Substitutions in a minibinder against a cystatin domain-containing protein

The surface covered by the binder combines a helix bearing acidic and aromatic side chains, a stretch of β-sheet with exposed tyrosine and tryptophan, and several neighbouring loops. It belongs to the target, a cystatin domain-containing protein from the IRL clade. The binder is a helical protein of 94 residues that meets this surface with its first, second and fourth helices. All structures and binding effects described here are predicted, not measured.

Target sequence: MESNDEEKAYAEYRERSRNLSRFDAIEPPPYMCGGISPLHITNEVRRNLTPLCELALDKYNTEQGTNFVFVDILKSTHQGVAGTNYFMTFRAKSPNCPLVTFQAYVWVKLPCYGGQPVVQSCAIKPT

Starting binder sequence: SGIAKDHRDQLDEAIDAVNRALAEGKPAEETYEHIKAFIAVLQVIFDEVSDEEMQQLVAQLERAVREFGRQHPEMREKAERQFRHFMAFKRAHQ

Each step alters the working design, the best binder up to that point, and is compared with it. Substitutions are always in the binder.

Step 1. Glu13Asp shortens an acidic side chain in helix 1 that rests against the target's Trp107 and Tyr113. Computed binding goes up sharply, and the substitution is kept. Asp13 retains both contacts, while binder residues Asp16 and Ala17 gain hydrogen bonds to Tyr113, and binder His85 gains one to the backbone of the target's Tyr31. The shorter side chain probably lets the helix settle better against Tyr113.

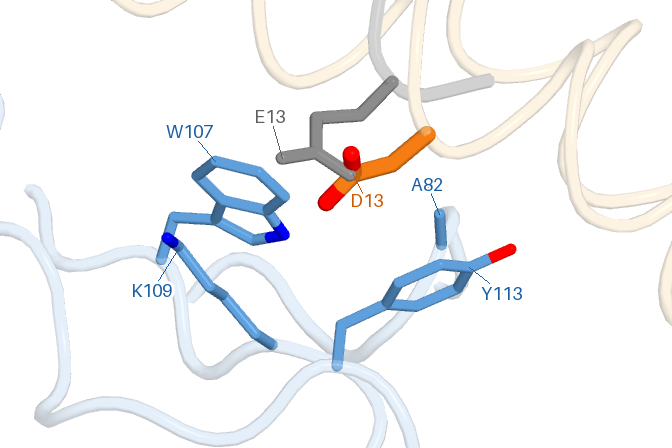
Glu13Asp beside the target's Trp107 and Tyr113, with the old side chain gray, the new one orange and target residues blue. Dashes in these pictures mark polar contacts in a single prediction; the discussion ignores those that don't recur across predictions.

Step 2. Ala92Glu puts a charge in helix 4, where alanine touches the target's Tyr10 and forms a backbone hydrogen bond with its Arg14. By the model, the variant is much less likely to bind. Glu92 makes a salt bridge with Arg14, but binder Arg91 loses its own with the target's Glu7, and binder Phe89 leaves Tyr10. The new ion pair seems to come at the expense of the helix's wider fit.

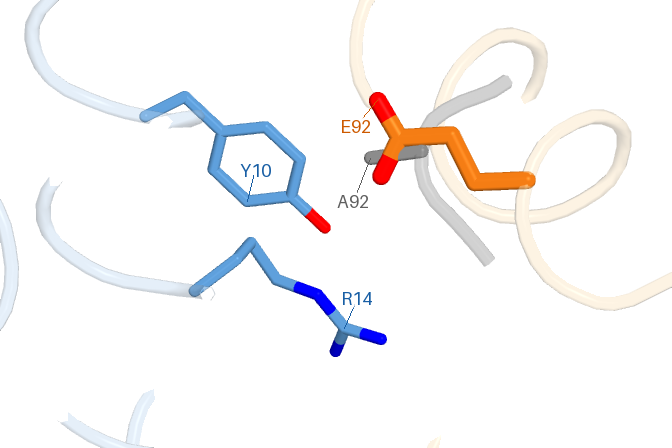
Ala92Glu with the target's Tyr10 and Arg14.

Step 3. Ala37Ser and Glu74Arg are made together. Ala37, in helix 2, lies against the target's Val81, whereas Glu74, in helix 4, has no lasting target contact. Computed binding goes up, and both enter the working design. Ser37 hydrogen-bonds to the backbone of Val81, and binder His34 now reaches the target's Leu110. Arg74 stays clear of the target, making serine the likelier cause, although this step cannot separate the two.

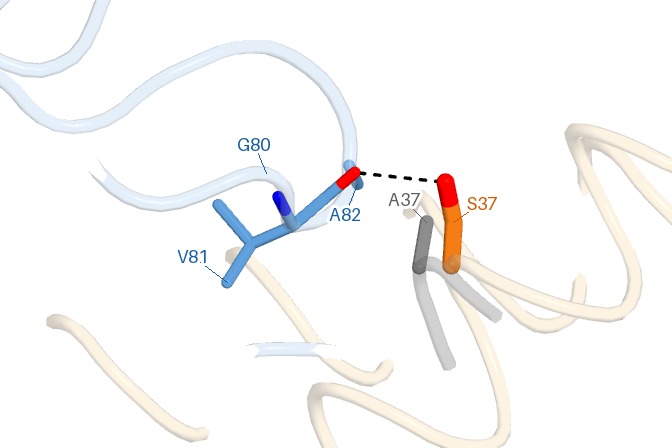
Ala37Ser with the target's Gly80, Val81 and Ala82.

Step 4. Ser37Thr adds a methyl group to the residue bonded to the backbone of the target's Val81, while Arg81Phe replaces a helix 4 residue with no consistent target contact. The pair leaves the binder far less likely to bind, by the model. No reliable bound arrangement emerges, so contacts cannot show which substitution is responsible.

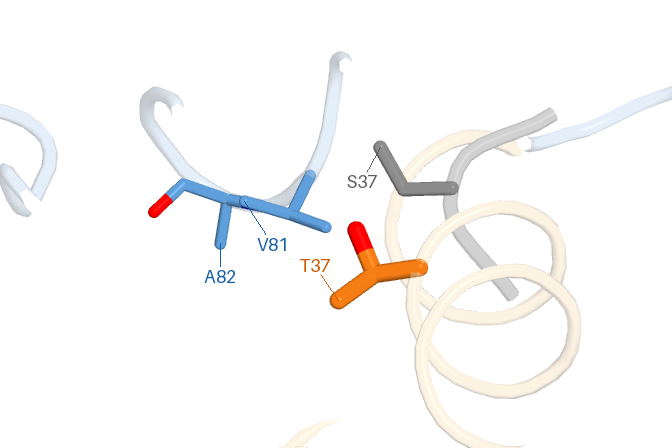
Ser37Thr beside the target's Val81 and Ala82.

Step 5. Ser37Thr is now made alone, at the same hydrogen bond to the target's Val81. Computed binding falls steeply, and the binder's position is again uncertain. Threonine is thus sufficient for a large loss. It retains a hydroxyl, but its branched side chain may not fit so close to the target loop.

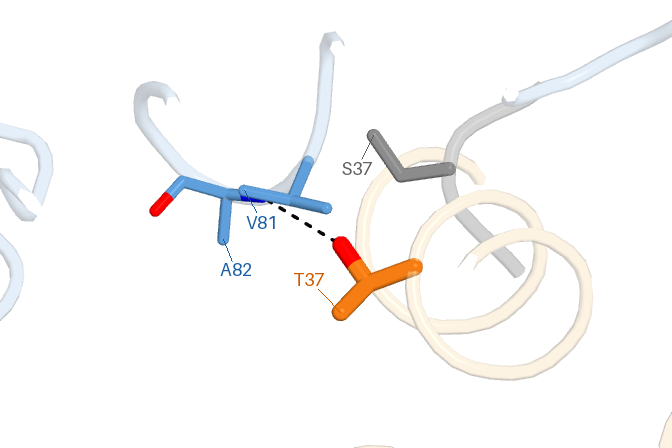
Ser37Thr, made alone, with the target's Val81 and Ala82.

Step 6. Gln10Ser shortens a helix 1 residue that hydrogen-bonds to the target's Asn85 and Tyr105 and lies on its Trp107. The model finds this variant much less likely to bind and cannot place it with confidence. Serine is presumably too short to reach the strand residues that glutamine bridges.

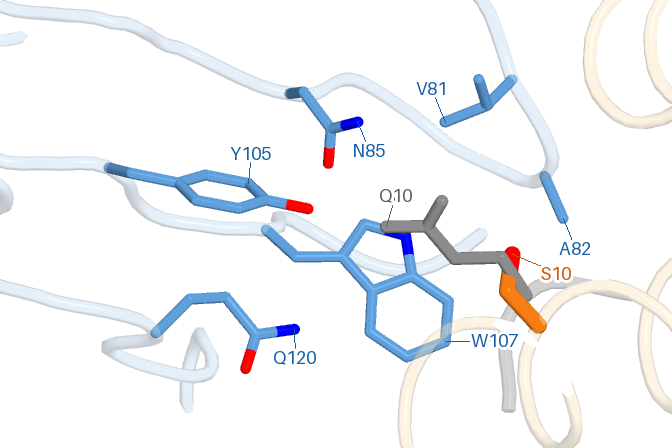
Gln10Ser, laid onto the earlier design's pose, with the target's Asn85, Tyr105 and Trp107.

Step 7. Ala88Lys lengthens a helix 4 residue that only grazes the target's Ser3, Glu6 and Glu7. Computed binding goes down. Lys88 touches Ser3 but pairs with neither glutamate. Binder Arg91 loses a hydrogen bond to Ser3 and binder Ala92 loses contact with Glu7, suggesting that the long side chain disturbs its neighbours.

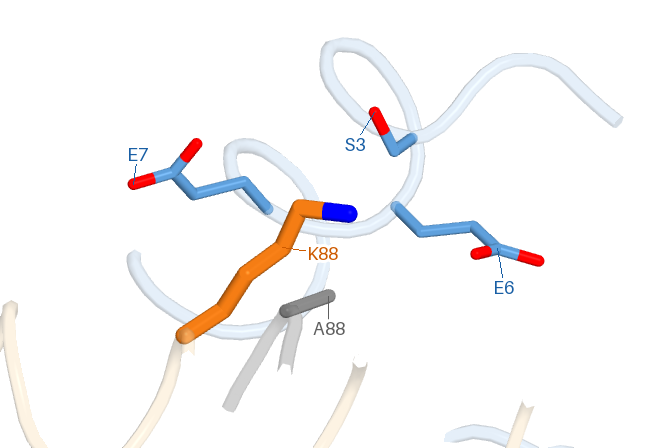
Ala88Lys with the target's Ser3, Glu6 and Glu7.

Step 8. Gln10Asp puts a short acid in place of the amide that contacts the target's Asn85, Tyr105 and Trp107. A large drop in computed binding follows, with no dependable model of the complex. Like serine, aspartate lacks the reach of glutamine, and it also cannot donate hydrogen bonds through its charged side chain. Either could matter.

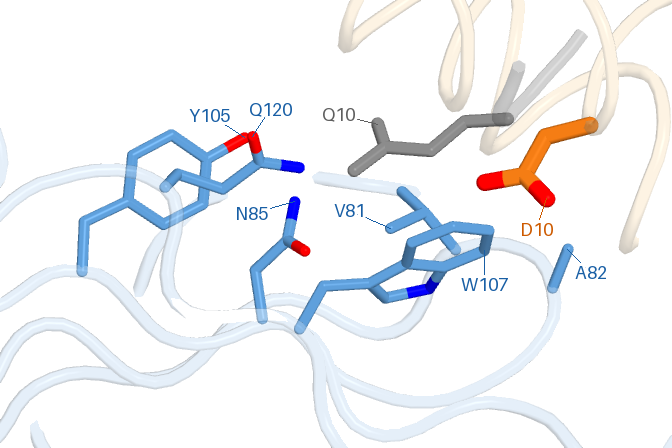
Gln10Asp with the target's Asn85, Tyr105 and Trp107.

Step 9. Ser37Ala removes the hydroxyl bonded to the backbone of the target's Val81, leaving binder Arg74 in place. The variant is less likely to bind, by the model. Ala37 merely rests on Val81, and the contacts gained in step 3 between binder His34 and target Leu110, and between binder Asp6 and target Tyr105, disappear. This isolates a benefit of serine, which apparently offers a hydrogen bond without threonine's bulk.

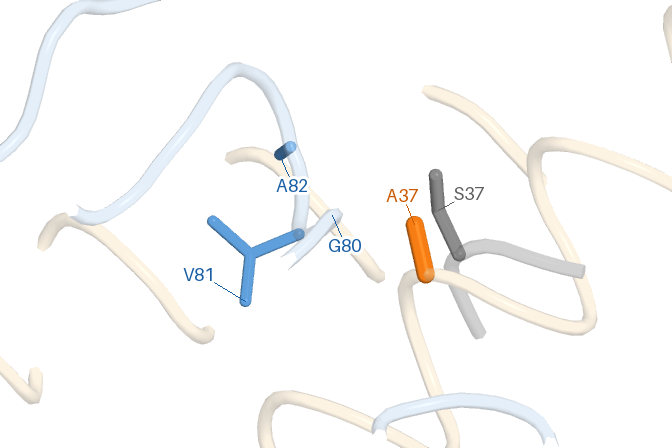
Ser37Ala with the target's Gly80, Val81 and Ala82.

Step 10. Gln43Glu exchanges amide for acid at a helix 2 residue that hydrogen-bonds to the backbone of the target's Cys33. Computed binding rises markedly, and the substitution is carried forward. Glu43 bonds to the backbone of both Cys33 and Gly34 and packs against Met32 and Cys33. Binder Gln82 also engages this loop, and binder Gln10 gains contact with the target's Val81. A carboxylate is well suited to accepting hydrogen bonds from successive backbone NH groups, which may explain the gain.

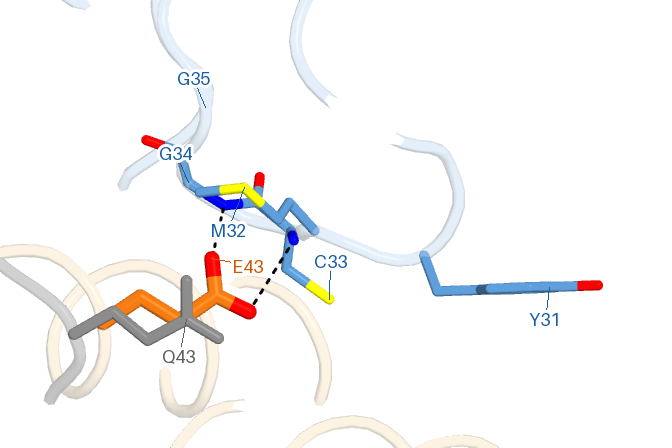
Gln43Glu against the target loop from Tyr31 to Gly35.

Step 11. Ala40Leu and His85Trp enlarge two residues at once. Ala40, in helix 2, touches the target's Cys33, and His85, in helix 4, hydrogen-bonds to its Glu6 and lies on its Tyr31. By the model, binding becomes much less likely. Leu40 reaches the target's Gly34 and Gly80, and Trp85 covers Tyr31 through Cys33, but the Glu6 bond is gone, as is binder Glu43's bond to Cys33. Crowding of the loop is plausible, though neither substitution can be singled out.

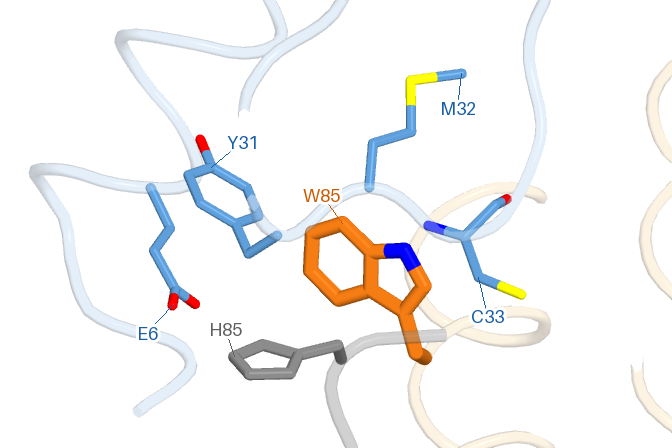
His85Trp with the target's Glu6, Tyr31, Met32 and Cys33.

Step 12. Arg20Tyr alters a helix 1 residue that brushes the target's Cys112 and Tyr113. Computed binding is essentially unchanged, and the working design keeps arginine. Tyr20 finds no stable partner, and binder Asp16 loses its hydrogen bond to Tyr113 without evident cost. Position 20 appears to be peripheral.

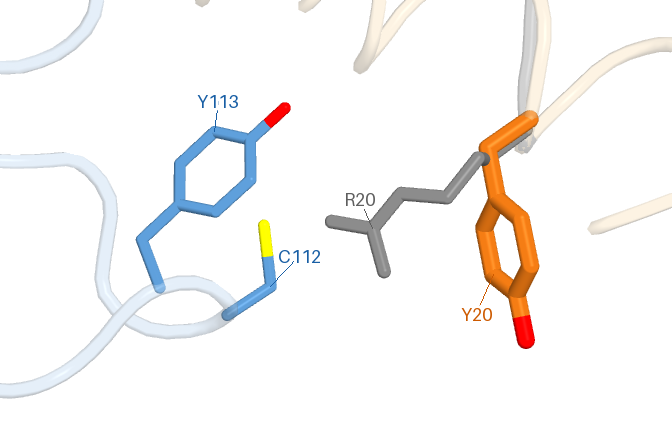
Arg20Tyr near the target's Cys112 and Tyr113.

Step 13. Glu43Lys reverses the charge of the residue bonded to the backbone of the target's Cys33 and Gly34. The model rates the variant less likely to bind. Lys43 keeps a bond to Cys33 but only touches Gly34 and no longer packs on Met32. Like the original glutamine, it makes one backbone bond where glutamate makes two, consistent with the loop preferring a carboxylate.

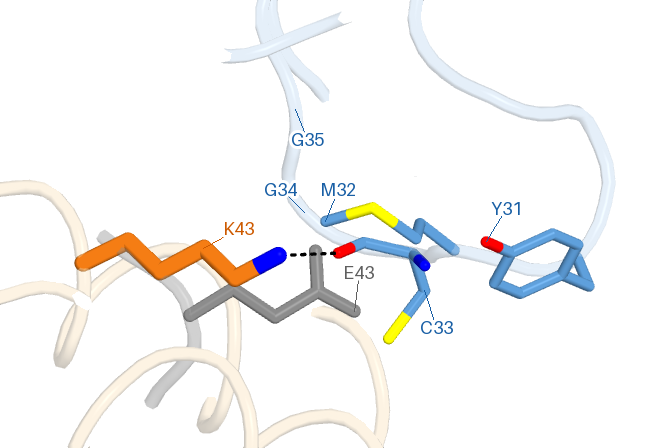
Glu43Lys against the target loop from Tyr31 to Gly35.

Step 14. Val44Leu extends a helix 2 residue in faint contact with the target's Gly34, Gln79 and Val81. Computed binding goes down a long way. Leu44 packs on Gln79, but in helix 1, Gln10 loses contact with the target's Val81 and Asp6 no longer packs on its Tyr105. The extra bulk may nudge that helix out of position.

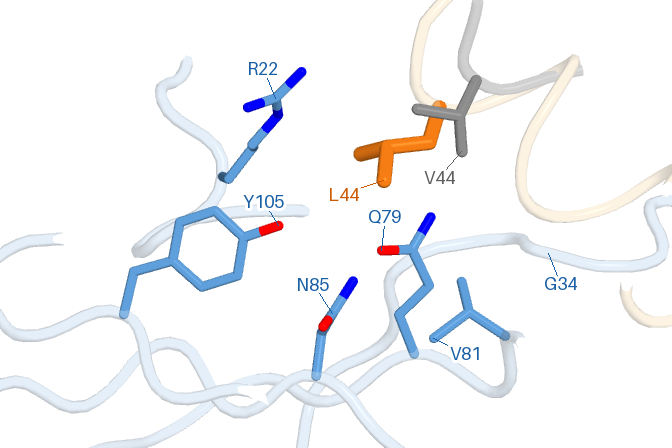
Val44Leu with the target's Gly34, Gln79 and Val81.

Step 15. Asp6Arg is combined with Ala88Ser. Asp6, in helix 1, hydrogen-bonds to the target's Tyr105 and touches its Gln120, while Ala88 now rests on its Glu6. This design is far less likely to bind, according to the model. Ser88 gains a hydrogen bond to Glu6, but Arg6 lies near the target's positively charged Arg22, and neither it nor binder Gln10 bonds to Tyr105. Repulsion and the lost bonds are likely causes, although arginine is not tested alone.

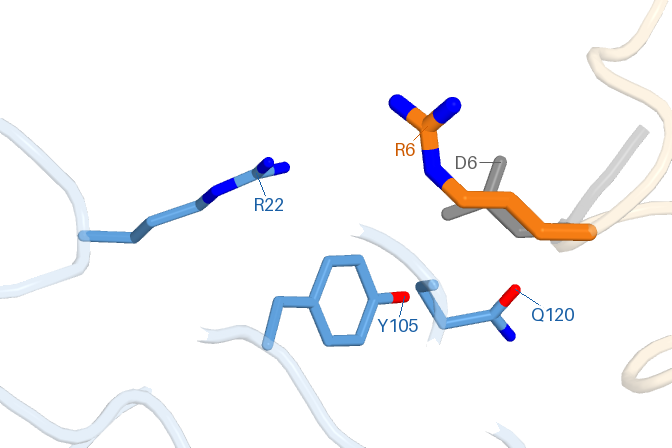
Asp6Arg with the target's Arg22, Tyr105 and Gln120.

Step 16. Val44Met places a flexible side chain where valine skims the target's Gly34, Gln79 and Val81. Computed binding declines, though less than with leucine. Met44 makes only marginal contacts, and binder Asp6 and Gln10 again lose their packing on the target's Tyr105 and Val81, respectively. Both longer residues seem to unsettle helix 1, with methionine perhaps bending aside more easily.

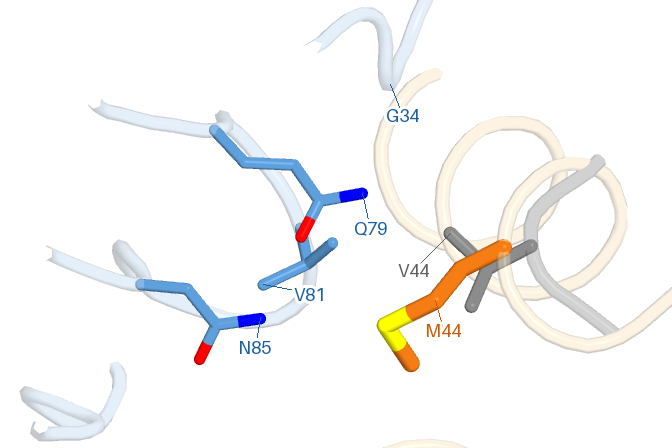
Val44Met with the target's Gln79, Val81 and Asn85.

Step 17. Asp13Leu removes the charge from a residue that lies on the target's Trp107 and Tyr113 and makes a backbone hydrogen bond to the latter. By the model, the variant is about as likely to bind, and aspartate stays. Leu13 loses that bond but adds packing on the target's Ala82, Lys109 and Leu110. Charge therefore seems dispensable here. Leucine and aspartate are both shorter than glutamate and branch at the same carbon, so shape may matter more.

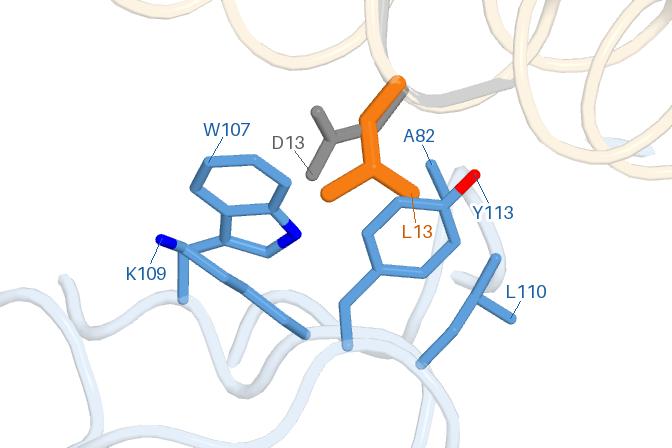
Asp13Leu among the target's Ala82, Trp107, Lys109, Leu110 and Tyr113.

Step 18. His85Ile and Ala88Phe make helix 4 more hydrophobic. Both original residues touch the target's Glu6, and His85 also hydrogen-bonds to it and contacts its Tyr31. Computed binding goes down. Ile85 packs on the target's Met1 and Tyr31, and Phe88 on its Glu2, Glu6 and Glu7, but the histidine's bond is lost, along with binder Arg91's links to Ser3 and Glu7. Jointly, they appear to trade polar interactions for packing that suits an acidic surface poorly.

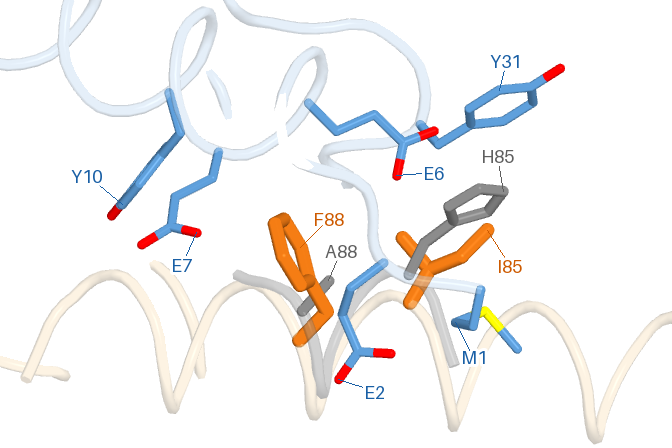
His85Ile and Ala88Phe with the target's Met1, Glu2, Glu6, Glu7 and Tyr31.

Step 19. Gln10Asp is paired with Lys36Leu. Gln10 bonds to the target's Asn85 and Tyr105 and packs on its Val81 and Trp107, while Lys36, in helix 2, touches its Cys33. The model makes binding much less likely and yields no trustworthy pose. Asp10 alone had this effect in step 8, so it could account for the loss, and the contribution of Leu36 remains unknown.

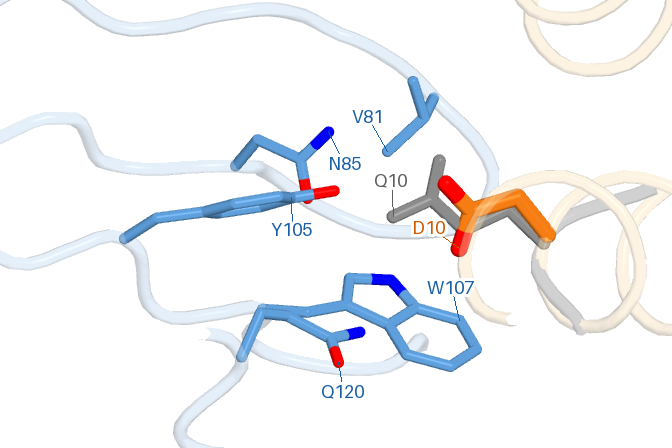
Gln10Asp, laid onto the earlier design's pose, with the target's Val81, Asn85, Tyr105 and Trp107.

The best design overall is the one reached in step 10, carrying Glu13Asp, Ala37Ser, Gln43Glu and Glu74Arg. By the model, it is far more likely to bind than the starting binder, and its interface is predicted with confidence.

Final binder sequence: SGIAKDHRDQLDDAIDAVNRALAEGKPAEETYEHIKSFIAVLEVIFDEVSDEEMQQLVAQLERAVREFGRQHPRMREKAERQFRHFMAFKRAHQ

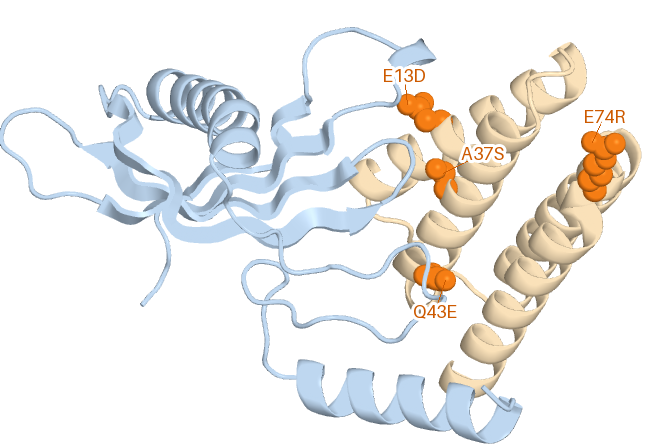
The final complex, with the target pale blue, the binder pale orange and side chains that differ from the start as orange spheres.

On helix 1, the predictions favor glutamine at position 10, long enough to bridge the target's Asn85 and Tyr105, and aspartate or leucine at 13, against its Trp107 and Tyr113. Asp6 bonds to the target's Tyr105, and a positive charge there, near its Arg22, is suspect. On helix 2, they favor side chains that bond to the target's loop backbones: serine at 37 for Val81, and glutamate at 43 for Cys33 and Gly34. On helix 4, they favor retaining His85 and Arg91 opposite the target's Glu6 and Glu7, with small residues at 88 and 92, although the evidence for His85 comes from paired substitutions and Arg91 is never varied.

The predictions argue against shortening binder residue 10, branching residue 37, lengthening Val44, or placing lysine at 43 or 88 or glutamate at 92. On this surface, a larger side chain that gains a local contact often displaces others, and the modelled gains come from small adjustments of length and hydrogen bonding.